Shaping an antibody Fv against a RelE/ParE family protein

The target, a plasmid stabilization system protein of the RelE/ParE family from Capnocytophaga, presents a site where hydrophobic side chains lie among acids and amides. An antibody has to cover the greasy surfaces while giving nearby polar groups either a partner or access to water. All structures and binding changes described here are computed predictions, and none has been confirmed by measurement.

Target sequence: MSFSLIFHPRAEKELNDIIDYYNVFRENLGFEAYNEIVDYIETLKDFSFVVPKKYEEVRIFFTKRFHFGIHYIVLEELSEVIIIAIINTKQQIKEHQIFNRISDIKD

Starting Fv: VH: EVQLVESGGGLVQPGGSLRLSCAASGFILGLYSMNWVRQAPGKGLEWVGEILNKRYSYTTHYAESVKGRFTISRDDSKNSLYLQMNSLKTEDTAVYYCARDSRLFRYRDHQLADLDPWGQGTTVTVSS VL: DIVMTQTPLSLSVTPGQPASISCKSSQSLLLSKYFTLLNWVLQKPGQSPQRLIYEASLRASGVPDRFSGSGSGTDFTLKISRVEAEDVGVYYCMQGLDPVTFGQGTKLEIK

Modelled complex:
Amino acid sequence: MSFSLIFHPRAEKELNDIIDYYNVFRENLGFEAYNEIVDYIETLKDFSFVVPKKYEEVRIFFTKRFHFGIHYIVLEELSEVIIIAIINTKQQIKEHQIFNRISDIKD
Amino acid sequence: EVQLVESGGGLVQPGGSLRLSCAASGFILGLYSMNWVRQAPGKGLEWVGEILNKRYSYTTHYAESVKGRFTISRDDSKNSLYLQMNSLKTEDTAVYYCARDSRLFRYRDHQLADLDPWGQGTTVTVSS
Amino acid sequence: DIVMTQTPLSLSVTPGQPASISCKSSQSLLLSKYFTLLNWVLQKPGQSPQRLIYEASLRASGVPDRFSGSGSGTDFTLKISRVEAEDVGVYYCMQGLDPVTFGQGTKLEIK
């Protein structure tokens, strides 16, 4: 049984920004970054619990070539994985700011 | 540098056909769902239809006013979007815009449209 | 289809004065408690539409901070704190939920 993937609007904006960033350096490089990130996210449909929690309820799945952390939570009762942030691994993580995105999802 | 340029507009008689093109530059069209929006002379904006990205199997949806007469297609290898208009009526007279949906993902089959950027428009006149 | 109703349909403003445009939707544009599928689009004279505000309140790139959007659910407002001559045009609210529909437009003119 696989989980549904839901993208927080800020995570989607970050992915768009990543695409635009890499396309500055080479025409299709943003597409390559997009594909790696999305391929990693797709594995979370079946393997979301393999990655341990990092802070609060948040788990981070790291991409290899483009060096991004995919921050997500698992809503087990709904069979949903919520992608809450996509952050460059060289950037300092402001965990409270990222975790606050979760309150927008819950009532 | 992100641009959309429409072409193919013109004068056509009722019952005729016309094919519009939209050329994308500065971004990879294949990542995005695309939309057509029209504006009749002196009127507001009216959504015509969409074609989804590769992730969503290029599924199309149309406004009821054009369903069965208009067909949206795309060629991502040429960074191009198309609108085939058949059985044209005088009420189809408008400036036609292509617009990119900045949303990469859908939620629960909802459109989630966020149109940016818009093209410059191409004029279609349907008149006897 | 979701009906979008704008008021006023025409607005004449002295430069430097504020302007406010209302948009009401026939049903809530809030999806999953954090998606608000309301955009504001500006069409300047002789130009194509351009995105002004997305997610009800977020300014598009390059949009001056005198523009602000607010509201939730079914009631939304676009405000211009001090109108300038370059702000003339037709303002449309747009819902992006299903299928895309636009308000009637509000024509902003300088007095």

Binder residues are labelled heavy or light and numbered sequentially along each chain, without an antibody numbering scheme. At the start, CDR-H3 lies against target E12, L15 and N16, CDR-H1 covers target I19, F31 and Y34, and CDR-L1 reaches target H8, P9 and the C-terminal tail. Each round is compared with the parent, the best design so far.

Round 1 tests heavy Y32N/L104G on the target: a predicted impairment, and a large one. In the parent, heavy Y32 hydrogen-bonds to target N16, while heavy L104 rests against target E12, L15 and N16 and makes a backbone hydrogen bond with E12. The variant cannot be placed reliably, so its contacts are unknown. Glycine removes the leucine's bulk and may loosen CDR-H3, but either mutation could be responsible. Neither is kept.

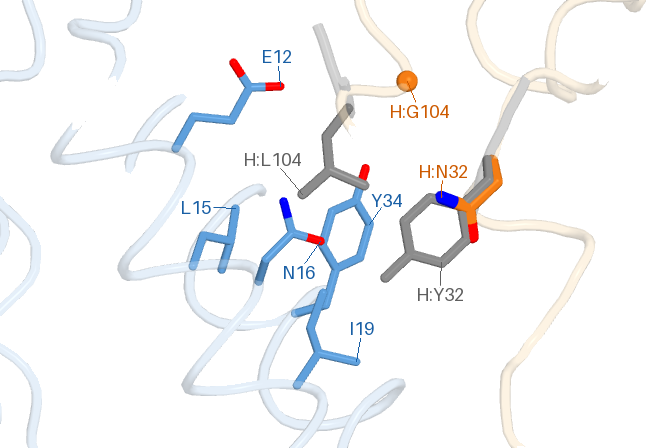
Heavy Y32N/L104G laid onto the parent's pose near target E12, L15 and N16, with old side chains in gray, new ones in orange and target residues in blue. These views use one predicted model apiece and draw its polar contacts as dashes; some don't hold up in repeat predictions, and the text doesn't count them.

In round 2, the heavy L31I/light S32R variant is predicted to bind more strongly than the parent. Heavy I31 covers target I19, F31 and Y34, as leucine did. In CDR-L1, light S32 only grazed target D104, whereas the long, positive arginine forms a salt bridge with target E80. Heavy R55 meanwhile trades its salt bridge with target E42 for contact with V38. The new bridge is a plausible source of the gain, though the mutations are not separated here. Both are carried forward.

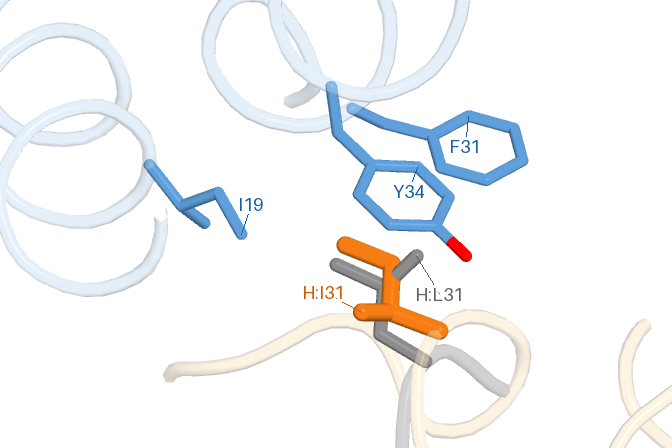
Heavy L31I beside target I19, F31 and Y34.

With heavy I31Y in round 3, the binder is predicted to hold the target less firmly. Tyrosine leaves target I19 and F31, lies along Y34, N35 and V38, and hydrogen-bonds to N35 and D39. Heavy R55 regains target E42 but comes close to the like-charged K45, and CDR-H3 loses packing against target E12. The ring seems too large for the hydrophobic patch, and new hydrogen bonds apparently do not compensate. The parent stays.

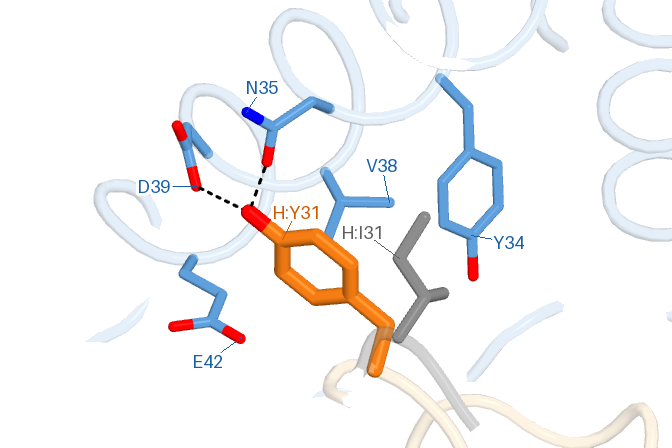
Heavy I31Y near target Y34, N35, V38 and D39, with the parent laid onto the new pose.

Round 4 combines heavy Y32N with light Y34R/F35W/Y54W: a predicted impairment. Heavy N32 loses the tyrosine's hydrogen bond to target N16. Light R34 keeps target I105 but exchanges H8 and D104 for I6. Light W35 adds a hydrogen bond to the backbone of target F7, and light W54, in the framework, covers target P9 and K13 where tyrosine only brushed K13. The losses seem to outweigh the additions, but no single mutation can be blamed, and the set is dropped.

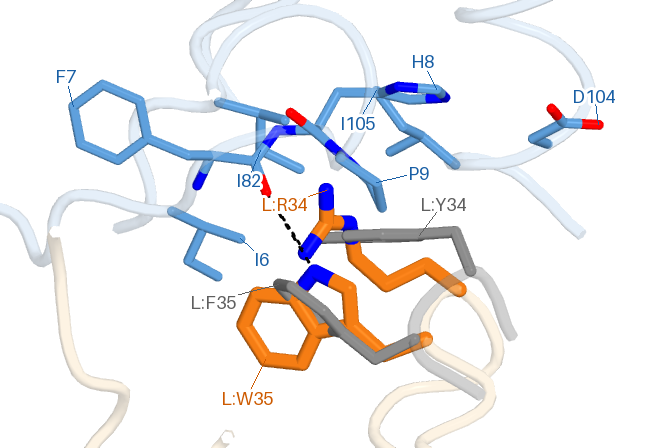
Light Y34R/F35W among target I6, F7, H8, P9, D104 and I105.

In round 5, the light K33N variant is expected to bind on par with the parent. Lysine forms a salt bridge with target D107, the last residue of the chain, while asparagine only skims the tail. Light F35 also loses contact with target I6. A charge pair at a chain end may be too mobile and well hydrated to contribute much. Lysine is retained.

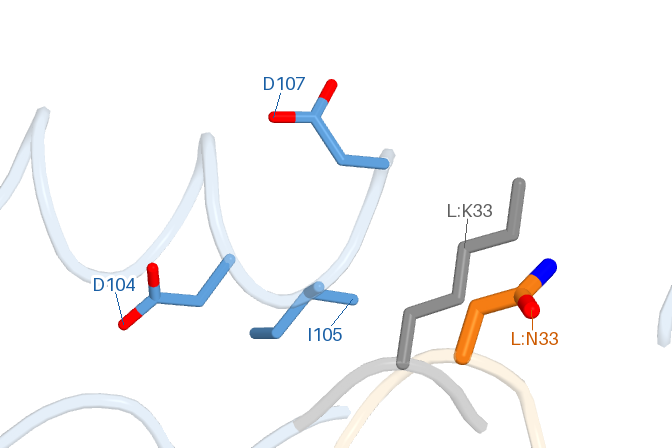
Light K33N next to target D104, I105 and D107.

With heavy Y107L in round 6, the binder is expected to hold the target just as firmly. At this CDR-H3 position, leucine preserves the contact with target I6 but cannot make tyrosine's hydrogen bond to target E80. That bond may be worth little, or shifts elsewhere, including a restored salt bridge from heavy R55 to target E42, may offset it. The parent is unchanged.

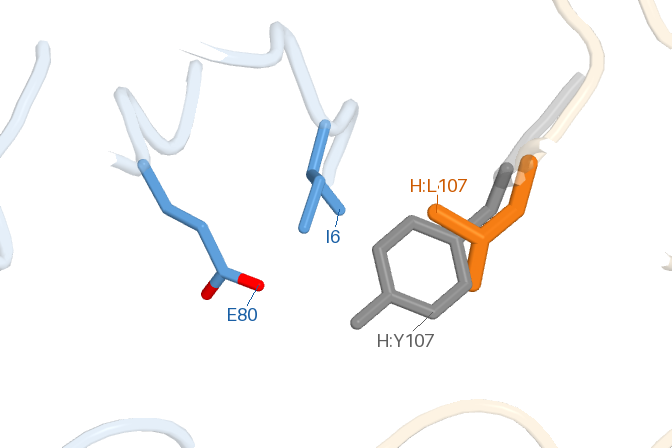
Heavy Y107L beside target I6 and E80.

Round 7 tests heavy R108L: predicted to be a wash. The arginine, also in CDR-H3, pairs with target E80, and leucine finds no lasting contact. Because light R32 also pairs with that acid, the heavy-chain bridge may be redundant in this parent. The mutation is not adopted.

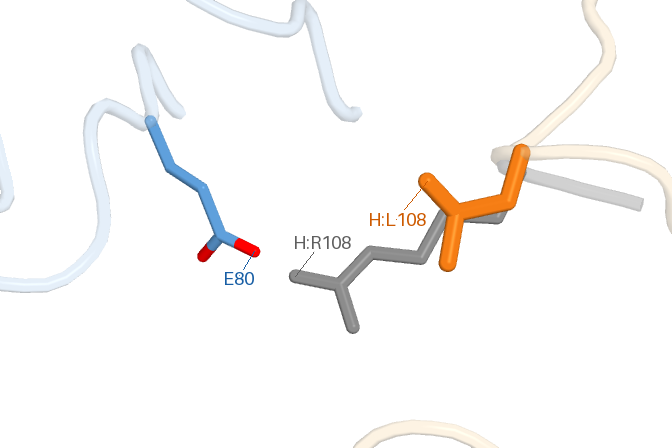
Heavy R108L and target E80.

In round 8, the light Y34K variant is predicted to match the parent. Tyrosine lies against target H8, D104 and I105. Lysine gives up H8, keeps the others and hydrogen-bonds to the backbone of target D104, while light R32 gains contact with target I6. The methylene chain of lysine can probably stand in for part of the ring, making an even trade. Tyrosine stays.

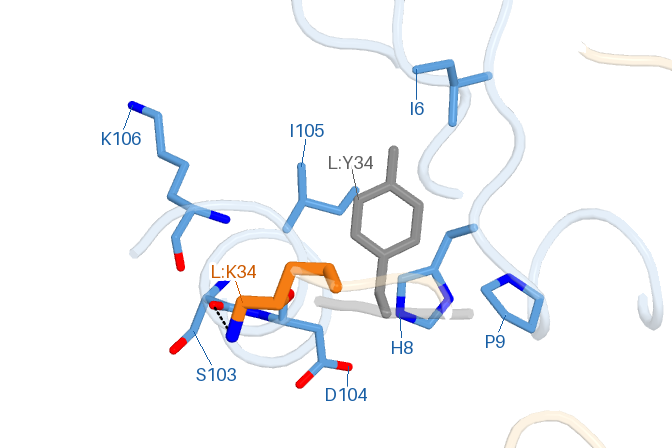
Light Y34K near target H8, D104 and I105.

With heavy R103H in round 9, the modelled binder holds the target about as firmly as before. Both side chains lean on target E12 from CDR-H3, but histidine offers a hydrogen bond in place of the salt bridge. Light F35 also slips away from target I6. A polar partner appears to be enough for this acid, even without a full charge. The parent keeps its arginine.

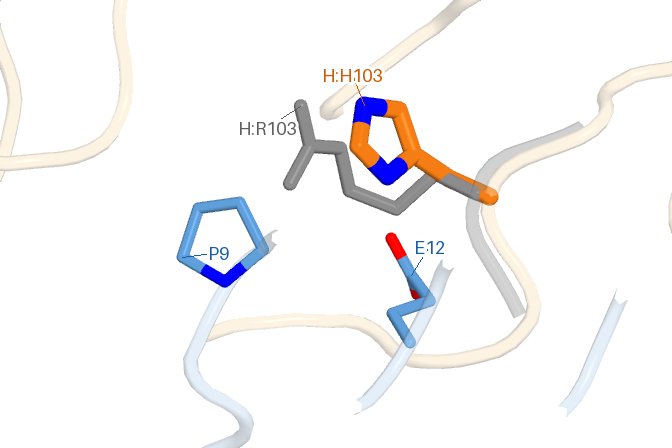
Heavy R103H beside target P9 and E12.

Round 10 tries light L58I: little or no predicted change. This CDR-L2 residue is only in glancing contact with target R10, before and after. Moving a side-chain branch at the rim of the interface seems to alter little that the target meets, and leucine is retained.

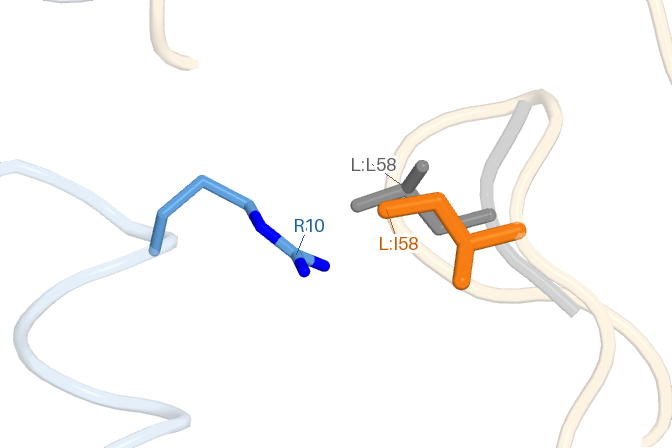
Light L58I and target R10.

In round 11, the heavy I31M/light R32Y variant is predicted to bind more weakly than the parent. Methionine still covers target I19, F31 and Y34, and heavy L104 gains contact with target Y34. Light Y32 lies against target I6 and E80, but replaces the salt bridge to E80 with a hydrogen bond. The lost charge could explain the decline, as could the cost of ordering a flexible methionine. Both mutations are dropped.

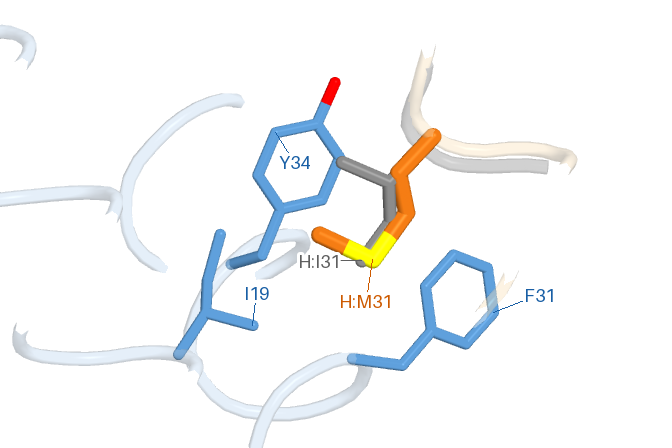
Heavy I31M against target I19, F31 and Y34.

With heavy I31P in round 12, the binder is predicted to hold the target more firmly. Proline touches target I19, F31 and Y34 just as isoleucine did, and the additions appear in CDR-H2. Heavy N53 now hydrogen-bonds to target Y34, while heavy R55 settles against that ring and bonds to the backbone of target N35. The compact, rigid proline may let the neighbouring loop sit closer to the helix. This variant becomes the parent.

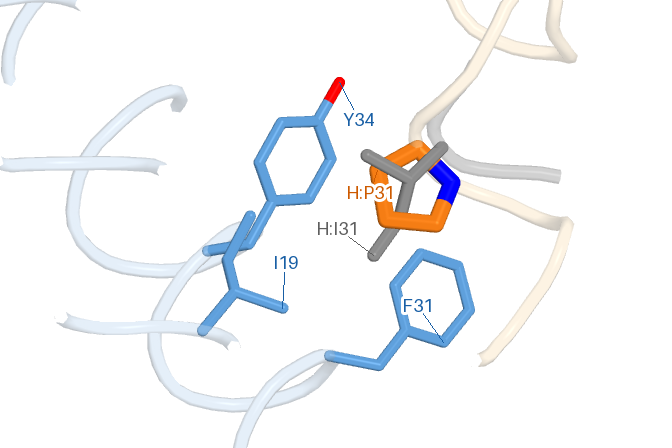
Heavy I31P beside target I19, F31 and Y34.

Round 13 tests light Y34F: a predicted improvement. In the current parent the tyrosine contacts target I6, P9 and I105, and phenylalanine keeps these and adds H8. The side chains differ only by a hydroxyl, which had no hydrogen-bond partner on the target. Removing it plausibly saves the cost of stripping water from a polar group and lets the ring fit more closely. The mutation is carried forward.

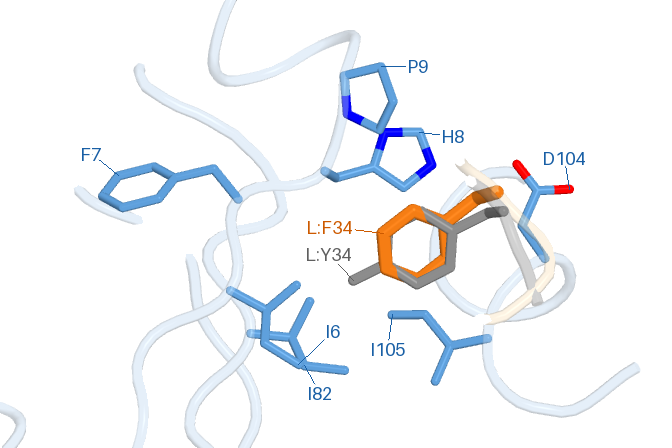
Light Y34F among target I6, H8, P9 and I105.

In round 14, the heavy P31I variant is expected to bind more weakly than the parent. Isoleucine covers the same hydrophobic patch, yet heavy N53 loses its hydrogen bond to target Y34 and heavy L104 loses contact with target I19. This reversal supports the inference that proline helps through the placement of other loops, and proline stays.

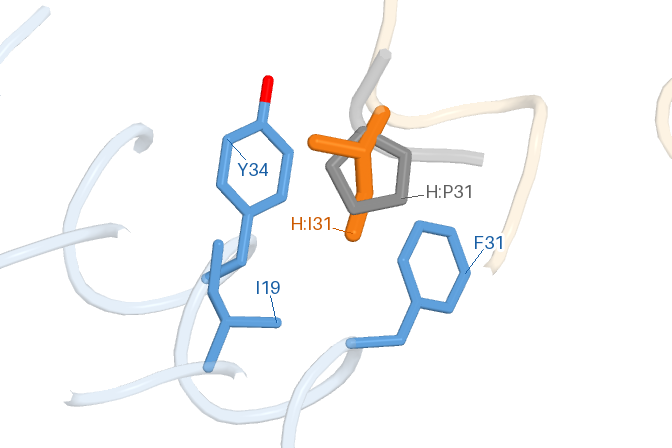
Heavy P31I beside target I19, F31 and Y34.

With heavy I28P/L29I/P31I and light V100P in round 15, the modelled binder holds the target less firmly. Heavy position 28 in CDR-H1 still touches target F31, heavy 31 keeps its patch, and neither heavy 29 nor light 100 engages the target steadily in either form. Heavy L104 again loses target I19. The decline is consistent with heavy P31I alone, so it says little about the other mutations. None is kept.

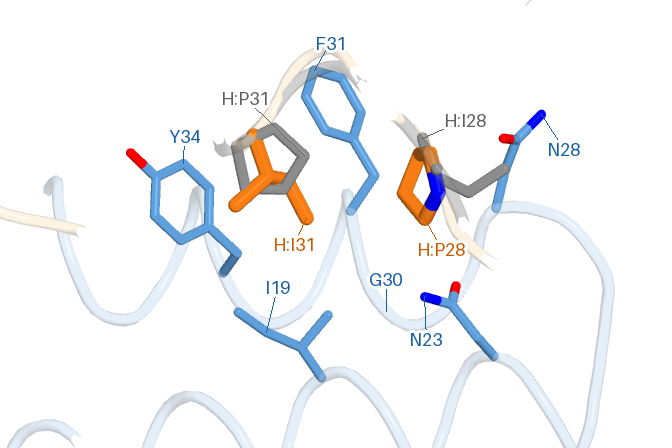
Heavy I28P/P31I near target I19, N28, F31 and Y34.

Round 16 tests heavy R55K/light R32G: a predicted impairment, by a wide margin. Heavy K55 preserves arginine's salt bridge with target D39 and contact with V38, but loses the packing against Y34 and the hydrogen bonding to N35. Lysine has the charge but lacks the flat guanidinium group that suits those roles. Light G32 gives up the bridge to target E80, heavy Y107 loses its bond to the same acid, and light F35 leaves target I6. Both regions may contribute, and the parent stands.

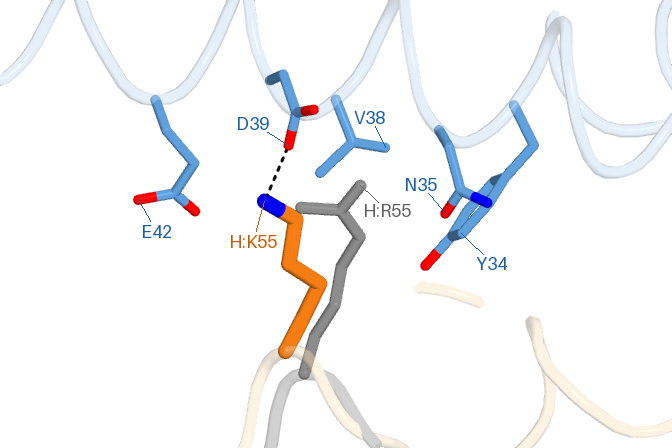
Heavy R55K alongside target Y34, N35, V38 and D39.

In round 17, the variant with heavy I28N/P31I/S102L and light D98S is predicted to bind more strongly than the parent. Heavy N28 keeps the contact with target F31 and adds a hydrogen bond to target N28. Heavy I31 covers the usual patch, heavy L102 retains the backbone hydrogen bond with target N16, and light 98 has no stable contact before or after. Heavy R55 gains a hydrogen bond to target Y34, while heavy Y32, L104 and Y107 lose their links to target N16, I19 and E80, respectively. Since heavy P31I alone is unfavorable, the other mutations apparently more than compensate, though the contacts do not settle how. All four are kept.

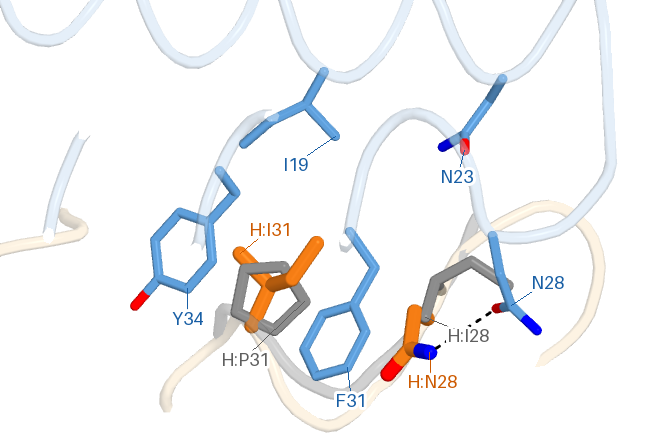
Heavy I28N/P31I near target I19, N28, F31 and Y34.

The round 17 variant is the best design of the series, and its predicted binding is far stronger than that of the start, with a confidently modelled interface. It differs from the start by heavy I28N/L31I/S102L and light S32R/Y34F/D98S.

Final Fv: VH: EVQLVESGGGLVQPGGSLRLSCAASGFNLGIYSMNWVRQAPGKGLEWVGEILNKRYSYTTHYAESVKGRFTISRDDSKNSLYLQMNSLKTEDTAVYYCARDLRLFRYRDHQLADLDPWGQGTTVTVSS VL: DIVMTQTPLSLSVTPGQPASISCKSSQSLLLRKFFTLLNWVLQKPGQSPQRLIYEASLRASGVPDRFSGSGSGTDFTLKISRVEAEDVGVYYCMQGLSPVTFGQGTKLEIK

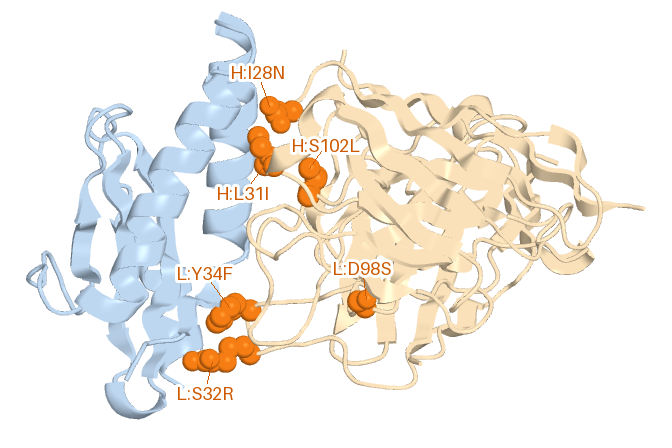
The whole final complex, with the target in pale blue, the binder in pale orange and the side chains that differ from the start as orange spheres.

The predictions favor a binder with a hydrophobic centre, where heavy L104 and F105 lie against target L15 and make backbone hydrogen bonds with target E12. Over target I19, F31 and Y34, they favor a compact nonpolar residue at heavy 31: proline beats isoleucine in direct comparisons, although the best combination carries isoleucine. At light 34 they prefer a plain aromatic ring against target I6, H8, P9 and I105.

Around these patches, the favored designs have arginine at light 32 facing target E80 and arginine at heavy 55 spanning target Y34, N35 and D39, and the best adds an amide at heavy 28. The evidence for these choices comes only from combined mutations. Heavy 103, 107 and 108 and light 33 and 58 each tolerate the replacement tried, even where it removes a salt bridge. The predictions argue against tyrosine at heavy 31, against shrinking heavy Y32 and L104 together, and against giving up the arginines at heavy 55 and light 32 at once.